# Side-chain replacements in a nanobody directed at a Hahellaceae histidine kinase

The target was a histidine kinase from Hahellaceae, possibly a single domain of it, with the sequence: MSSDDSLDKSLVDQCRSDANQLHELRNIVNAISMNTEVAKLKIENSQSSQEVFENLNRILNECKKFSSIVSLLRQQVDISDKTNQNSR

The starting binder was a nanobody (VHH) with the sequence: QVQLQESGGGLVQAGGSLRLSCAASGTILGIYYVGWYRQAPGKEREFVATITDKGRTGYADSVKGRFTISRDNAKNTVYLQMNSLKPEDTAVYYCAVLVKDPDDPNSQYMYWGQGTQVTVSS

A model of the two together, with the target as the first chain:
């Protein structure tokens, strides 16, 4: 039964997938941060509301990406809980 | 794909100066904003300064009047001149770029350098 080696590889792949998703979440947060600082700068320089809305819309798109990744992480937890319940 | 390399960090006495550089390489289409962030031990990464594609600059309150961001478009390089350094400025400094997706004007990607250590001794 070679499942120990397969289980070790499966756990490593899951950890790397989780690490990639966490890296993406961090990048999303920092993209929101930079767009916010630039929007403030545009307001301070009396730029048009349309130019400020560009940054706000990019922030909203980052929020959508964030929600999608969280939904994927939640689905992974739900699958794991169901598998563990069945193994009982 | 954008790759960033910071340099110019080091150890300096309080009141001293350092100049950080961030050299960008790779495909650089639609870069909108370049910025500097820093992270002290045990703290979250925080905004320091930004420069827009039109050359406008913005700063965190804690560095205004002491730090100056500038860019040299011919060299694809952004600089952070840090004067009147304080021990509180000790951190790893990261260069970041925000790149517009050429195929989707509402999408963007953040790229980071590896960071350069700045240590200000009292």
């Amino acid at each position: 039964m070679s499942s120990d080696d397969s289980l070790d590889k499966s756990l490593v792949d899951q950890c790397r997938s989780d690490a990639n998703q966490l890296h993406e979440l961090r990048n999303i947060v920092n993209a929101i941060s930079m767009n916010t600082e630039v929007a403030k700068l545009k307001i301070e320089n009396s730029q048009s509301s349309q130019e400020v809305f560009e940054n706000l819309n990019r922030i909203l798109n980052e929020c959508k990406k964030f929600s999608s990744i969280v939904s994927l992480l939640r689905q992974q937890v739900d699958i794991s809980d169901k598998t563990n319940q069945n193994s009982r | 794909q954008v790759q960033l390399q910071e340099s110019g960090g080091g150890l300096v006495q309080a009141g001293g100066s350092l100049r950080l550089s961030c050299a960008a390489s790779g495909t650089i289409l639609g870069i909108y904003y370049v910025g500097w962030y820093r992270q002290a031990p045990g703290k979250e990464r925080e905004f320091v300064a930004t420069i827009t594609d039109k050359g406008r600059t913005g700063y965190a309150d804690s560095v205004k009047g002491r730090f100056t961001i500038s860019r040299d478009n011919a060299k694809n390089t952004v600089y952070l001149q840090m004067n009147s350094l304080k021990p509180e400025d000790t951190a790893v400094y990261y260069c970041a770029v925000l790149v517009k997706d050429p195929d989707d004007p509402n999408s963007q990607y953040m790229y980071w350098g590896q960071g350069t250590q700045v240590t200000v001794s009292s």

Residues are numbered sequentially along each chain, without an antibody numbering scheme. Binding was never measured, and all structures and outcomes described here were computed.

The site was largely helical. Target Ala31, Met34, Val38 and Leu41 formed a hydrophobic strip, bordered by polar residues such as Asn27, Asn30 and Asn45 and by a more highly charged stretch from Glu51 to Glu62. The starting nanobody covered the strip with Tyr33 of CDR1, Thr52 of CDR2, Leu98 and Met110 of CDR3, and framework Tyr37, while CDR3 also reached target Arg58 and Asn61. Each mutant was made from the best design so far and compared with it.

## Tyr33Phe/Gly58Ala

With Tyr33Phe/Gly58Ala in place, the binder was predicted to underperform the starting design. Binder Tyr33 had rested on target Met34 and Val38 and hydrogen-bonded to target Asn55, while Gly58 of CDR2 had only grazed target Leu41. Phenylalanine lacks the hydroxyl for that bond, and alanine restricts the backbone more than glycine. The mutant could not be placed reliably on the target, however, and neither replacement could be singled out.

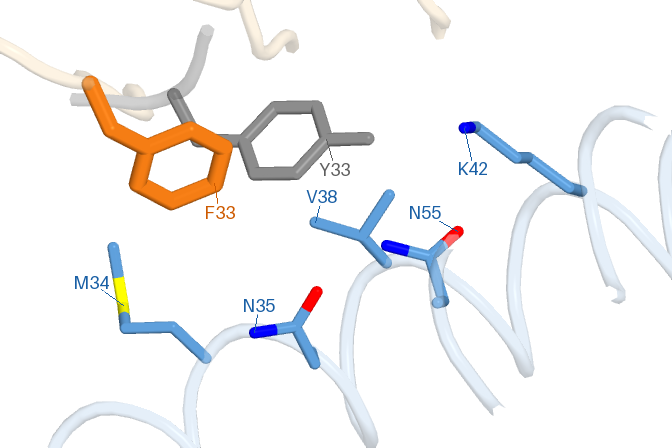
Tyr33Phe, with the old side chain in gray, the new one in orange, and target Met34, Asn35, Val38, Lys42 and Asn55 in blue. Dashes in these pictures mark polar contacts in a single prediction; only those that persist from model to model count as bonds in the text.

## Gly35Tyr

The next mutant carried Gly35Tyr, and its predicted affinity was lower than that of the starting design. Gly35 of CDR1 had made marginal contact with target Met34. An aromatic ring can pack well against methionine, but no dependable binding mode emerged in this background, so the contacts did not explain the loss.

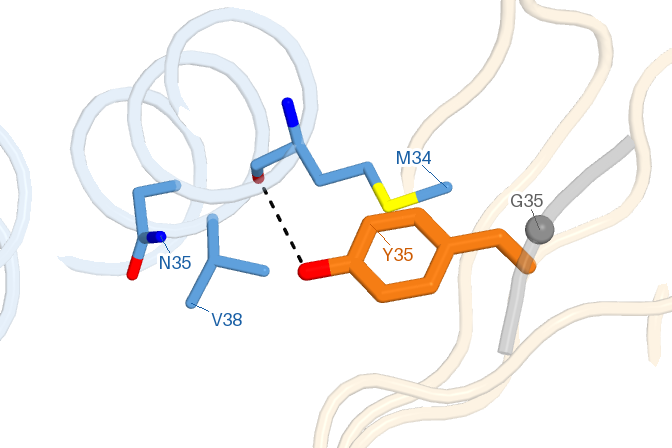
Gly35Tyr beside target Met34, Asn35 and Val38.

## Met110Ile

Upon Met110Ile, the complex was predicted to form about as readily as before. In CDR3, methionine had lain against target Asn30 and Ala31, whereas isoleucine met target Asn27 and Asn30. Elsewhere, binder Arg56 gained contact with target Leu41, and binder Leu98 lost contact with target Ala31. Exchanging one hydrophobic side chain for another apparently redistributed the packing without improving it, and Met110 was retained.

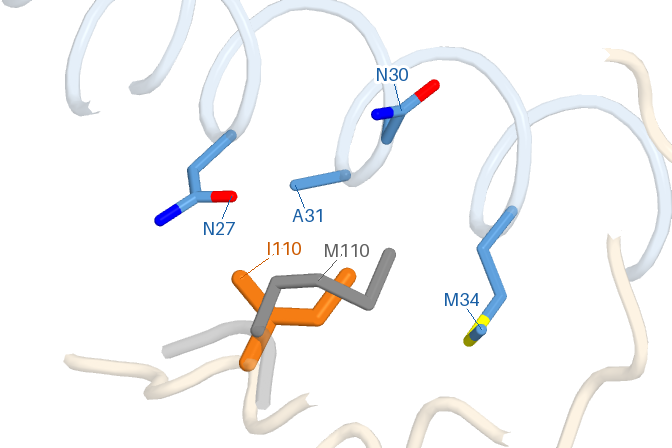
Met110Ile with target Asn27, Asn30, Ala31 and Met34.

## Gly58Thr/Gln108Trp

Gly58Thr/Gln108Trp left the modelled hold on the target looser than that of the starting design. Gln108 of CDR3 had hydrogen-bonded to target Asn35 and packed against target Arg58 and Glu62. A bulky indole may suit these polar surroundings less well than a flexible amide, although the threonine introduced near target Leu41 could also have been responsible. The mutant's position was too uncertain to assign new contacts.

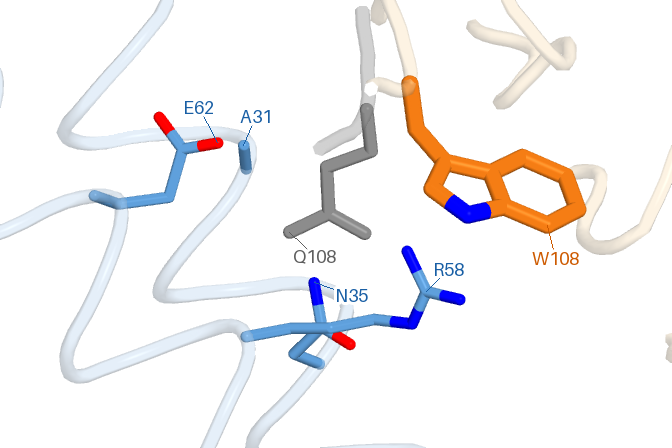
Gln108Trp, with the mutant laid onto the earlier design's pose, among target Ala31, Asn35, Arg58 and Glu62.

## Tyr32Asn/Gln108Tyr

The predicted grip of the Tyr32Asn/Gln108Tyr mutant on the target loosened. The pair removed a CDR1 ring that had leaned on target Arg58 and again put an aromatic residue in place of binder Gln108. No well-defined complex was obtained, so the loss of either the ring or the amide remained a possible cause.

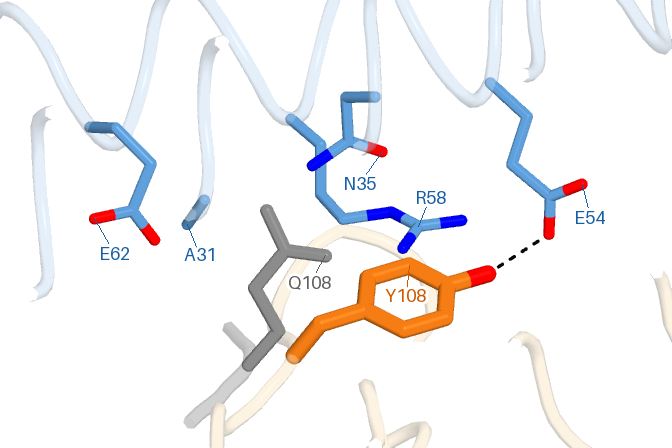
Gln108Tyr near target Ala31, Asn35, Glu54, Arg58 and Glu62.

## Tyr32Lys/Gly35Asp

After Tyr32Lys/Gly35Asp, the nanobody was expected to bind more loosely than the starting design. Both replacements added charge to CDR1. Lysine may have been repelled by target Arg58, where the tyrosine had packed, and aspartate may have been costly to bury beside target Met34. Neither inference could be checked, because the mutant had no reliable placement.

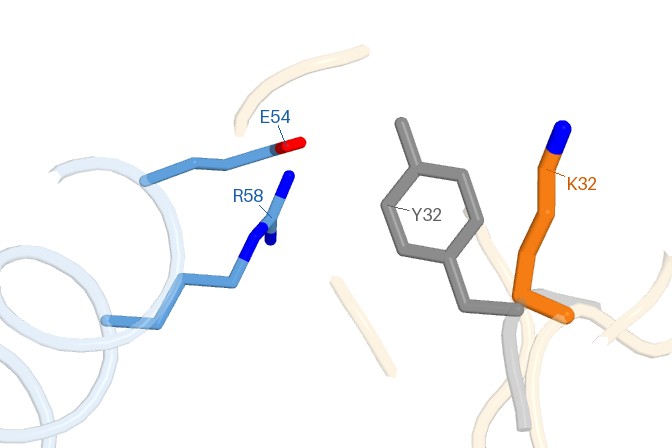
Tyr32Lys, with the mutant superimposed on the earlier design's pose, beside target Glu54 and Arg58.

## Gly35Leu/Ala96Gly

With Gly35Leu/Ala96Gly in place, the binder appeared in the prediction to underperform the starting design. Binder Gly35 and Ala96, the latter at the base of CDR3, had both brushed target Met34. The pair added hydrophobic bulk at one position and removed a methyl group at the other, but the resulting contacts were too uncertain to explain the outcome.

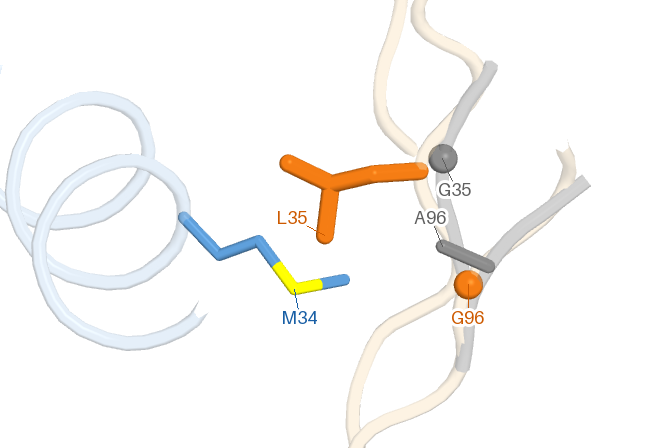
Gly35Leu/Ala96Gly around target Met34.

## Gly35Trp/Gly58Ile

For Gly35Trp/Gly58Ile, the computed affinity was lowered relative to the starting design, which remained the best design so far. Large hydrophobic side chains replaced binder glycines that had scarcely reached target Met34 and Leu41. No trustworthy arrangement of the chains resulted, suggesting that simply adding bulk near the strip was insufficient.

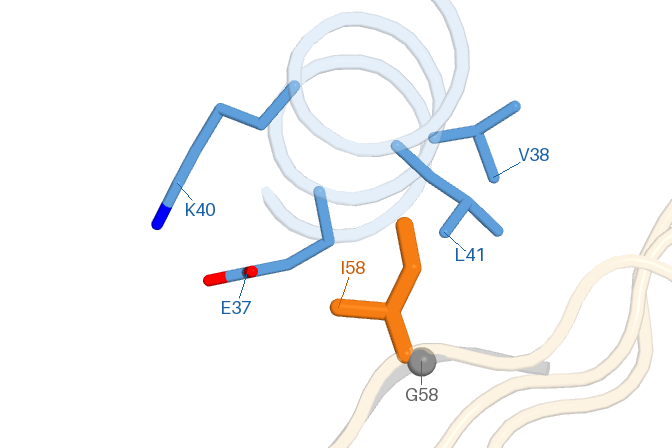
Gly58Ile, with the mutant overlaid on the earlier design's pose, near target Glu37, Val38, Lys40 and Leu41.

## Arg56Leu

Upon Arg56Leu, the complex was predicted to form more readily. Arg56 of CDR2 had both touched and hydrogen-bonded to target Asn45. Leucine gave up the bond but packed against target Leu41, Asn45 and the loop residue Gln47. A compact nonpolar side chain probably suited this end of the strip because it could cover target Leu41 without immobilizing a long, charged residue. This mutant became the best design so far.

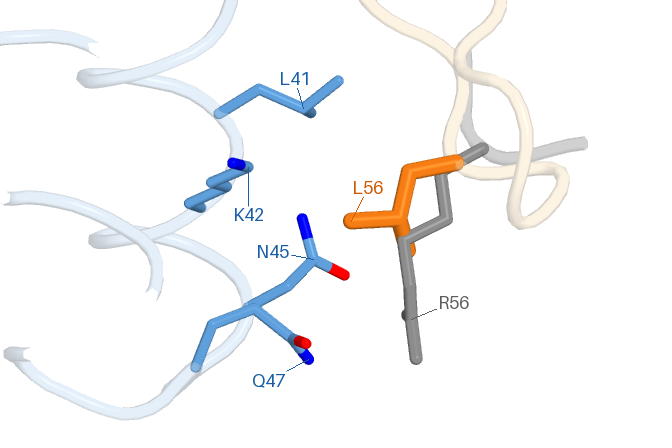
Arg56Leu with target Leu41, Lys42, Asn45 and Gln47.

## Gly35Tyr/Asn106Thr

Gly35Tyr/Asn106Thr left the predicted hold on the target tighter than that of the Arg56Leu design. Where glycine had offered almost nothing, binder Tyr35 lay against target Met34 and Val38 and hydrogen-bonded to the backbone of that methionine. In CDR3, Thr106 preserved the backbone hydrogen bond to target Asn61 and added packing against it.

Other contacts shifted as well. Binder Tyr33 lost target Met34 and Asn55, and binder Leu98 lost target Ala31, while the backbone of binder Ser107 gained a bond to target Arg58. Binder Lys100 formed a salt bridge with target Glu54 but also approached the like charge of target Lys42.

Because Gly35Tyr alone had been unfavorable, its effect may have depended on Leu56 or Thr106, or the threonine may have supplied the gain. Both replacements were carried forward.

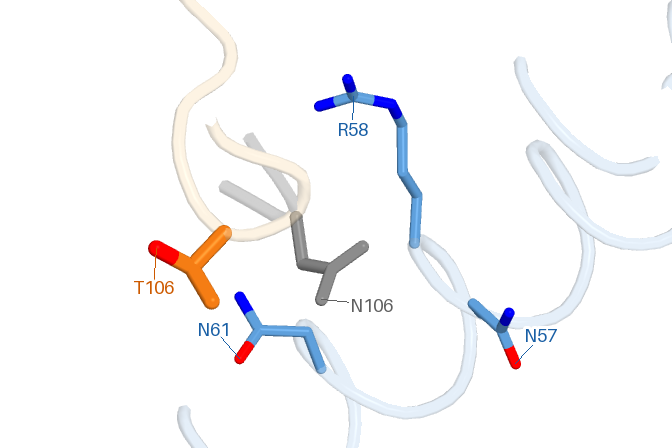
Asn106Thr beside target Asn57, Arg58 and Asn61.

## Thr50Ser/Leu98Arg

The modelled grip of the Thr50Ser/Leu98Arg mutant loosened greatly relative to the best design so far. Leu98 of CDR3 had rested on target Met34, whereas Thr50 of CDR2 had only skirted target Val38 and Leu41. Introducing a charge against the hydrophobic strip was a plausible cause, but the mutant had no dependable binding mode and the arginine was not tested alone.

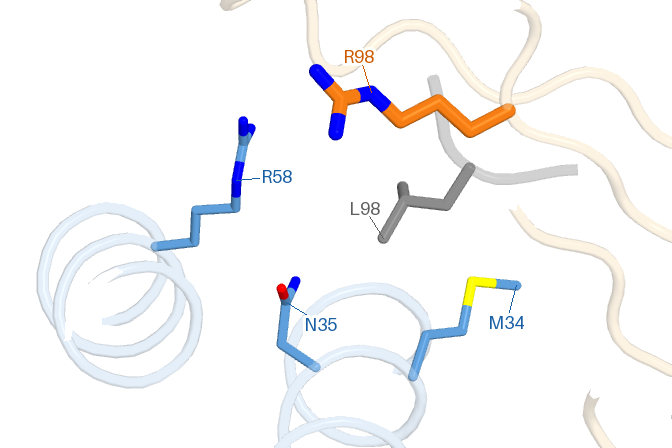
Leu98Arg with target Met34, Asn35 and Arg58.

## Tyr33Ile/Asp104Trp

After Tyr33Ile/Asp104Trp, the nanobody was expected to bind more loosely than the best design so far. Binder Tyr33 had by now been contacting target Val38 and hydrogen-bonding to target Lys42; isoleucine reached target Met34 and Val38 but lost that bond. In CDR3, Asp104 had grazed target Arg58, and tryptophan found no stable partner.

Binder Tyr32 gained bonds to target Lys42 and Asn55, binder Leu98 regained target Ala31, and binder Lys100 left target Lys42. These changes may have been outweighed by binder Tyr35 losing target Val38 and binder Tyr37 losing its bond to target Ser33.

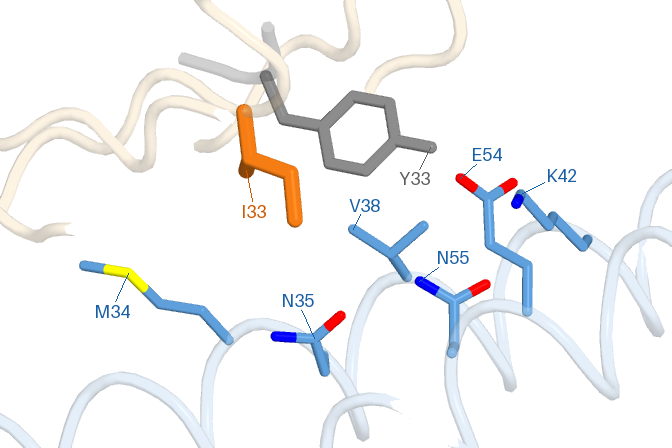
Tyr33Ile among target Met34, Asn35, Val38, Lys42, Glu54 and Asn55.

## Tyr33Met/Asp104Tyr

With Tyr33Met/Asp104Tyr in place, the binder was predicted to fall far short of the best design so far. Methionine lacked the hydroxyl available to target Lys42, and the new contacts could not be established. Like the preceding mutant, this one combined a nonpolar residue at binder position 33 with the removal of an acid near target Arg58, and either feature may have suited these basic surroundings poorly.

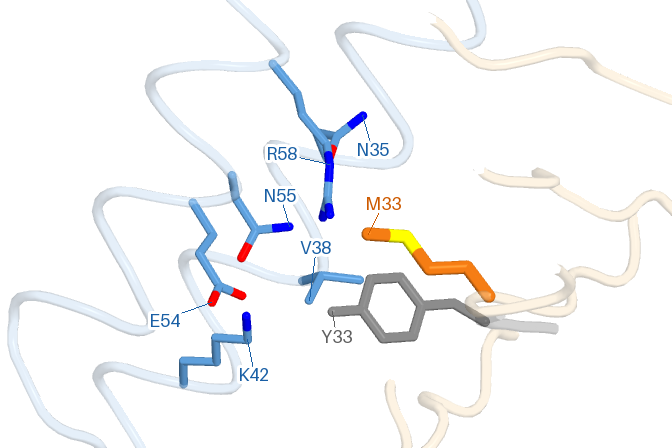
Tyr33Met with target Asn35, Val38, Lys42, Glu54, Asn55 and Arg58.

## Thr52Val/Thr106Tyr

In the case of Thr52Val/Thr106Tyr, the computed affinity was lowered relative to the best design so far. Valine in CDR2 met target Val38, as threonine had. Binder Tyr106 kept the backbone bond to target Asn61 but packed against target Asn57 instead, and binder Lys100 was no longer close to target Lys42. The lost packing on target Asn61 or the missing Thr52 hydroxyl may have mattered, but the contacts gave no clear explanation.

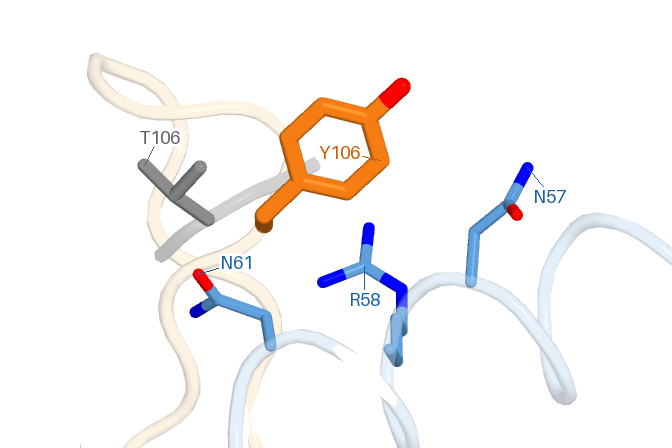
Thr106Tyr beside target Asn57, Arg58 and Asn61.

## Tyr33Asp/Lys100Pro

Upon Tyr33Asp/Lys100Pro, the complex was predicted to form more readily than with the best design so far. Binder Asp33 kept contact with target Val38, though not the hydrogen bond to target Lys42. Lys100 of CDR3 had paired with target Glu54 while lying close to the positive charges of target Lys42 and Arg58. Proline gave up both the salt bridge and the repulsion, only skimming target Arg58.

The bond to the backbone of target Met34 passed from binder Tyr35 to Tyr37, and binder Ser107 and Gln108 lost bonds to target Arg58 and Glu62, respectively. An improvement despite these losses suggested a better charge match, perhaps helped by a stiffer CDR3. The replacements were not separated, and both were carried forward.

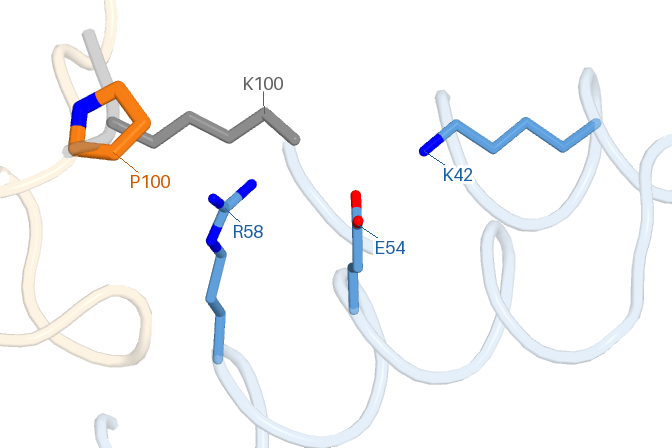
Lys100Pro with target Lys42, Glu54 and Arg58.

## Leu56Ile/Leu98Tyr

Leu56Ile/Leu98Tyr left the predicted hold far looser than that of the best design so far. Binder Ile56 retained target Asn45 and Gln47 but lost Leu41. Binder Tyr98 exchanged target Met34 for Ala31, Arg58 and Glu62, hydrogen-bonding to the last. Although the backbone of binder Gln108 gained a bond to target Lys65, binder Thr52 lost target Val38, and binder Pro105 and Thr106 lost their backbone bonds to target Arg58 and Asn61. The new polar contacts apparently could not offset poorer coverage of the strip and the disturbed anchoring of CDR3.

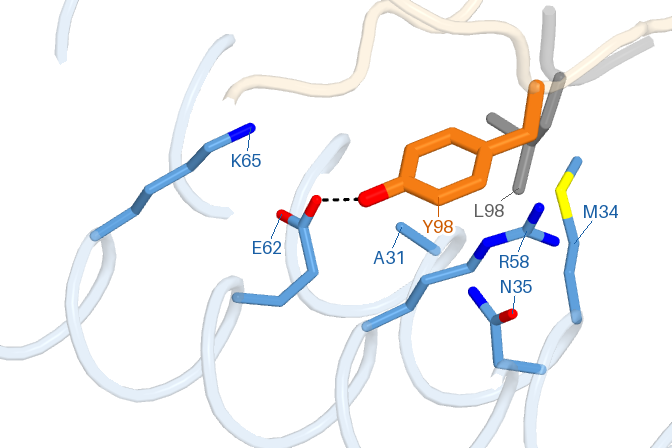
Leu98Tyr among target Ala31, Met34, Asn35, Arg58, Glu62 and Lys65.

## The resulting design and the preferences of the site

The best design overall carried Tyr33Asp/Gly35Tyr/Arg56Leu/Lys100Pro/Asn106Thr. It was predicted to bind far better than the starting nanobody, with moderate confidence in the modelled interface.

Its sequence was: QVQLQESGGGLVQAGGSLRLSCAASGTILGIYDVYWYRQAPGKEREFVATITDKGLTGYADSVKGRFTISRDNAKNTVYLQMNSLKPEDTAVYYCAVLVPDPDDPTSQYMYWGQGTQVTVSS

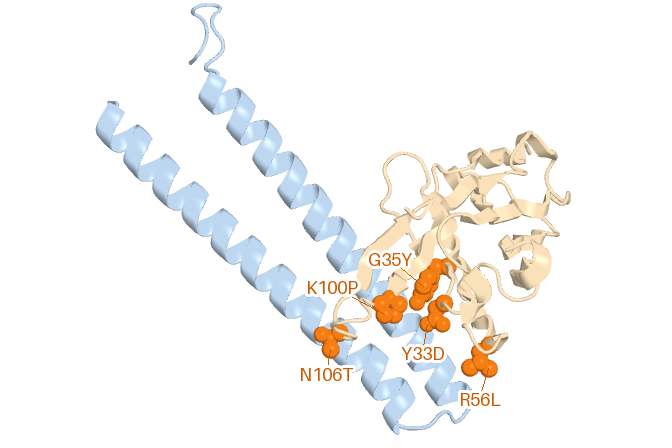
The final complex, with the target in pale blue, the binder in pale orange, and the side chains that differ from the start as orange spheres.

The predictions favored close coverage of the target's hydrophobic strip by aromatic and aliphatic side chains. Binder Tyr35, Tyr37, Leu98, Met110 and Trp112 gathered around target Met34, binder Asp33, Tyr35 and Thr52 met target Val38, and binder Leu56 reached target Leu41. Only the benefit of Leu56 was isolated, and Tyr35 was favored only in the company of Leu56 and Thr106.

Around this core, the favored design kept hydrogen bonds from binder Tyr37 and Gln108 to target Ser33 and Asn35, a salt bridge from binder Lys54 to target Glu51, and binder Phe47 against target Glu37. The backbone of binder Pro105 and Thr106 anchored CDR3 to target Arg58 and Asn61. Near target Lys42 and Arg58, the predictions preferred a less positive binder surface, with Asp33 and Pro100 together.

They disfavored mutants with arginine or tyrosine at binder position 98, aromatic residues at 104 or 108, nonpolar replacements at 33, or any tested replacement of Tyr32 or Gly58. Each of these changes was made alongside another, so the cautions apply most firmly to the combinations examined.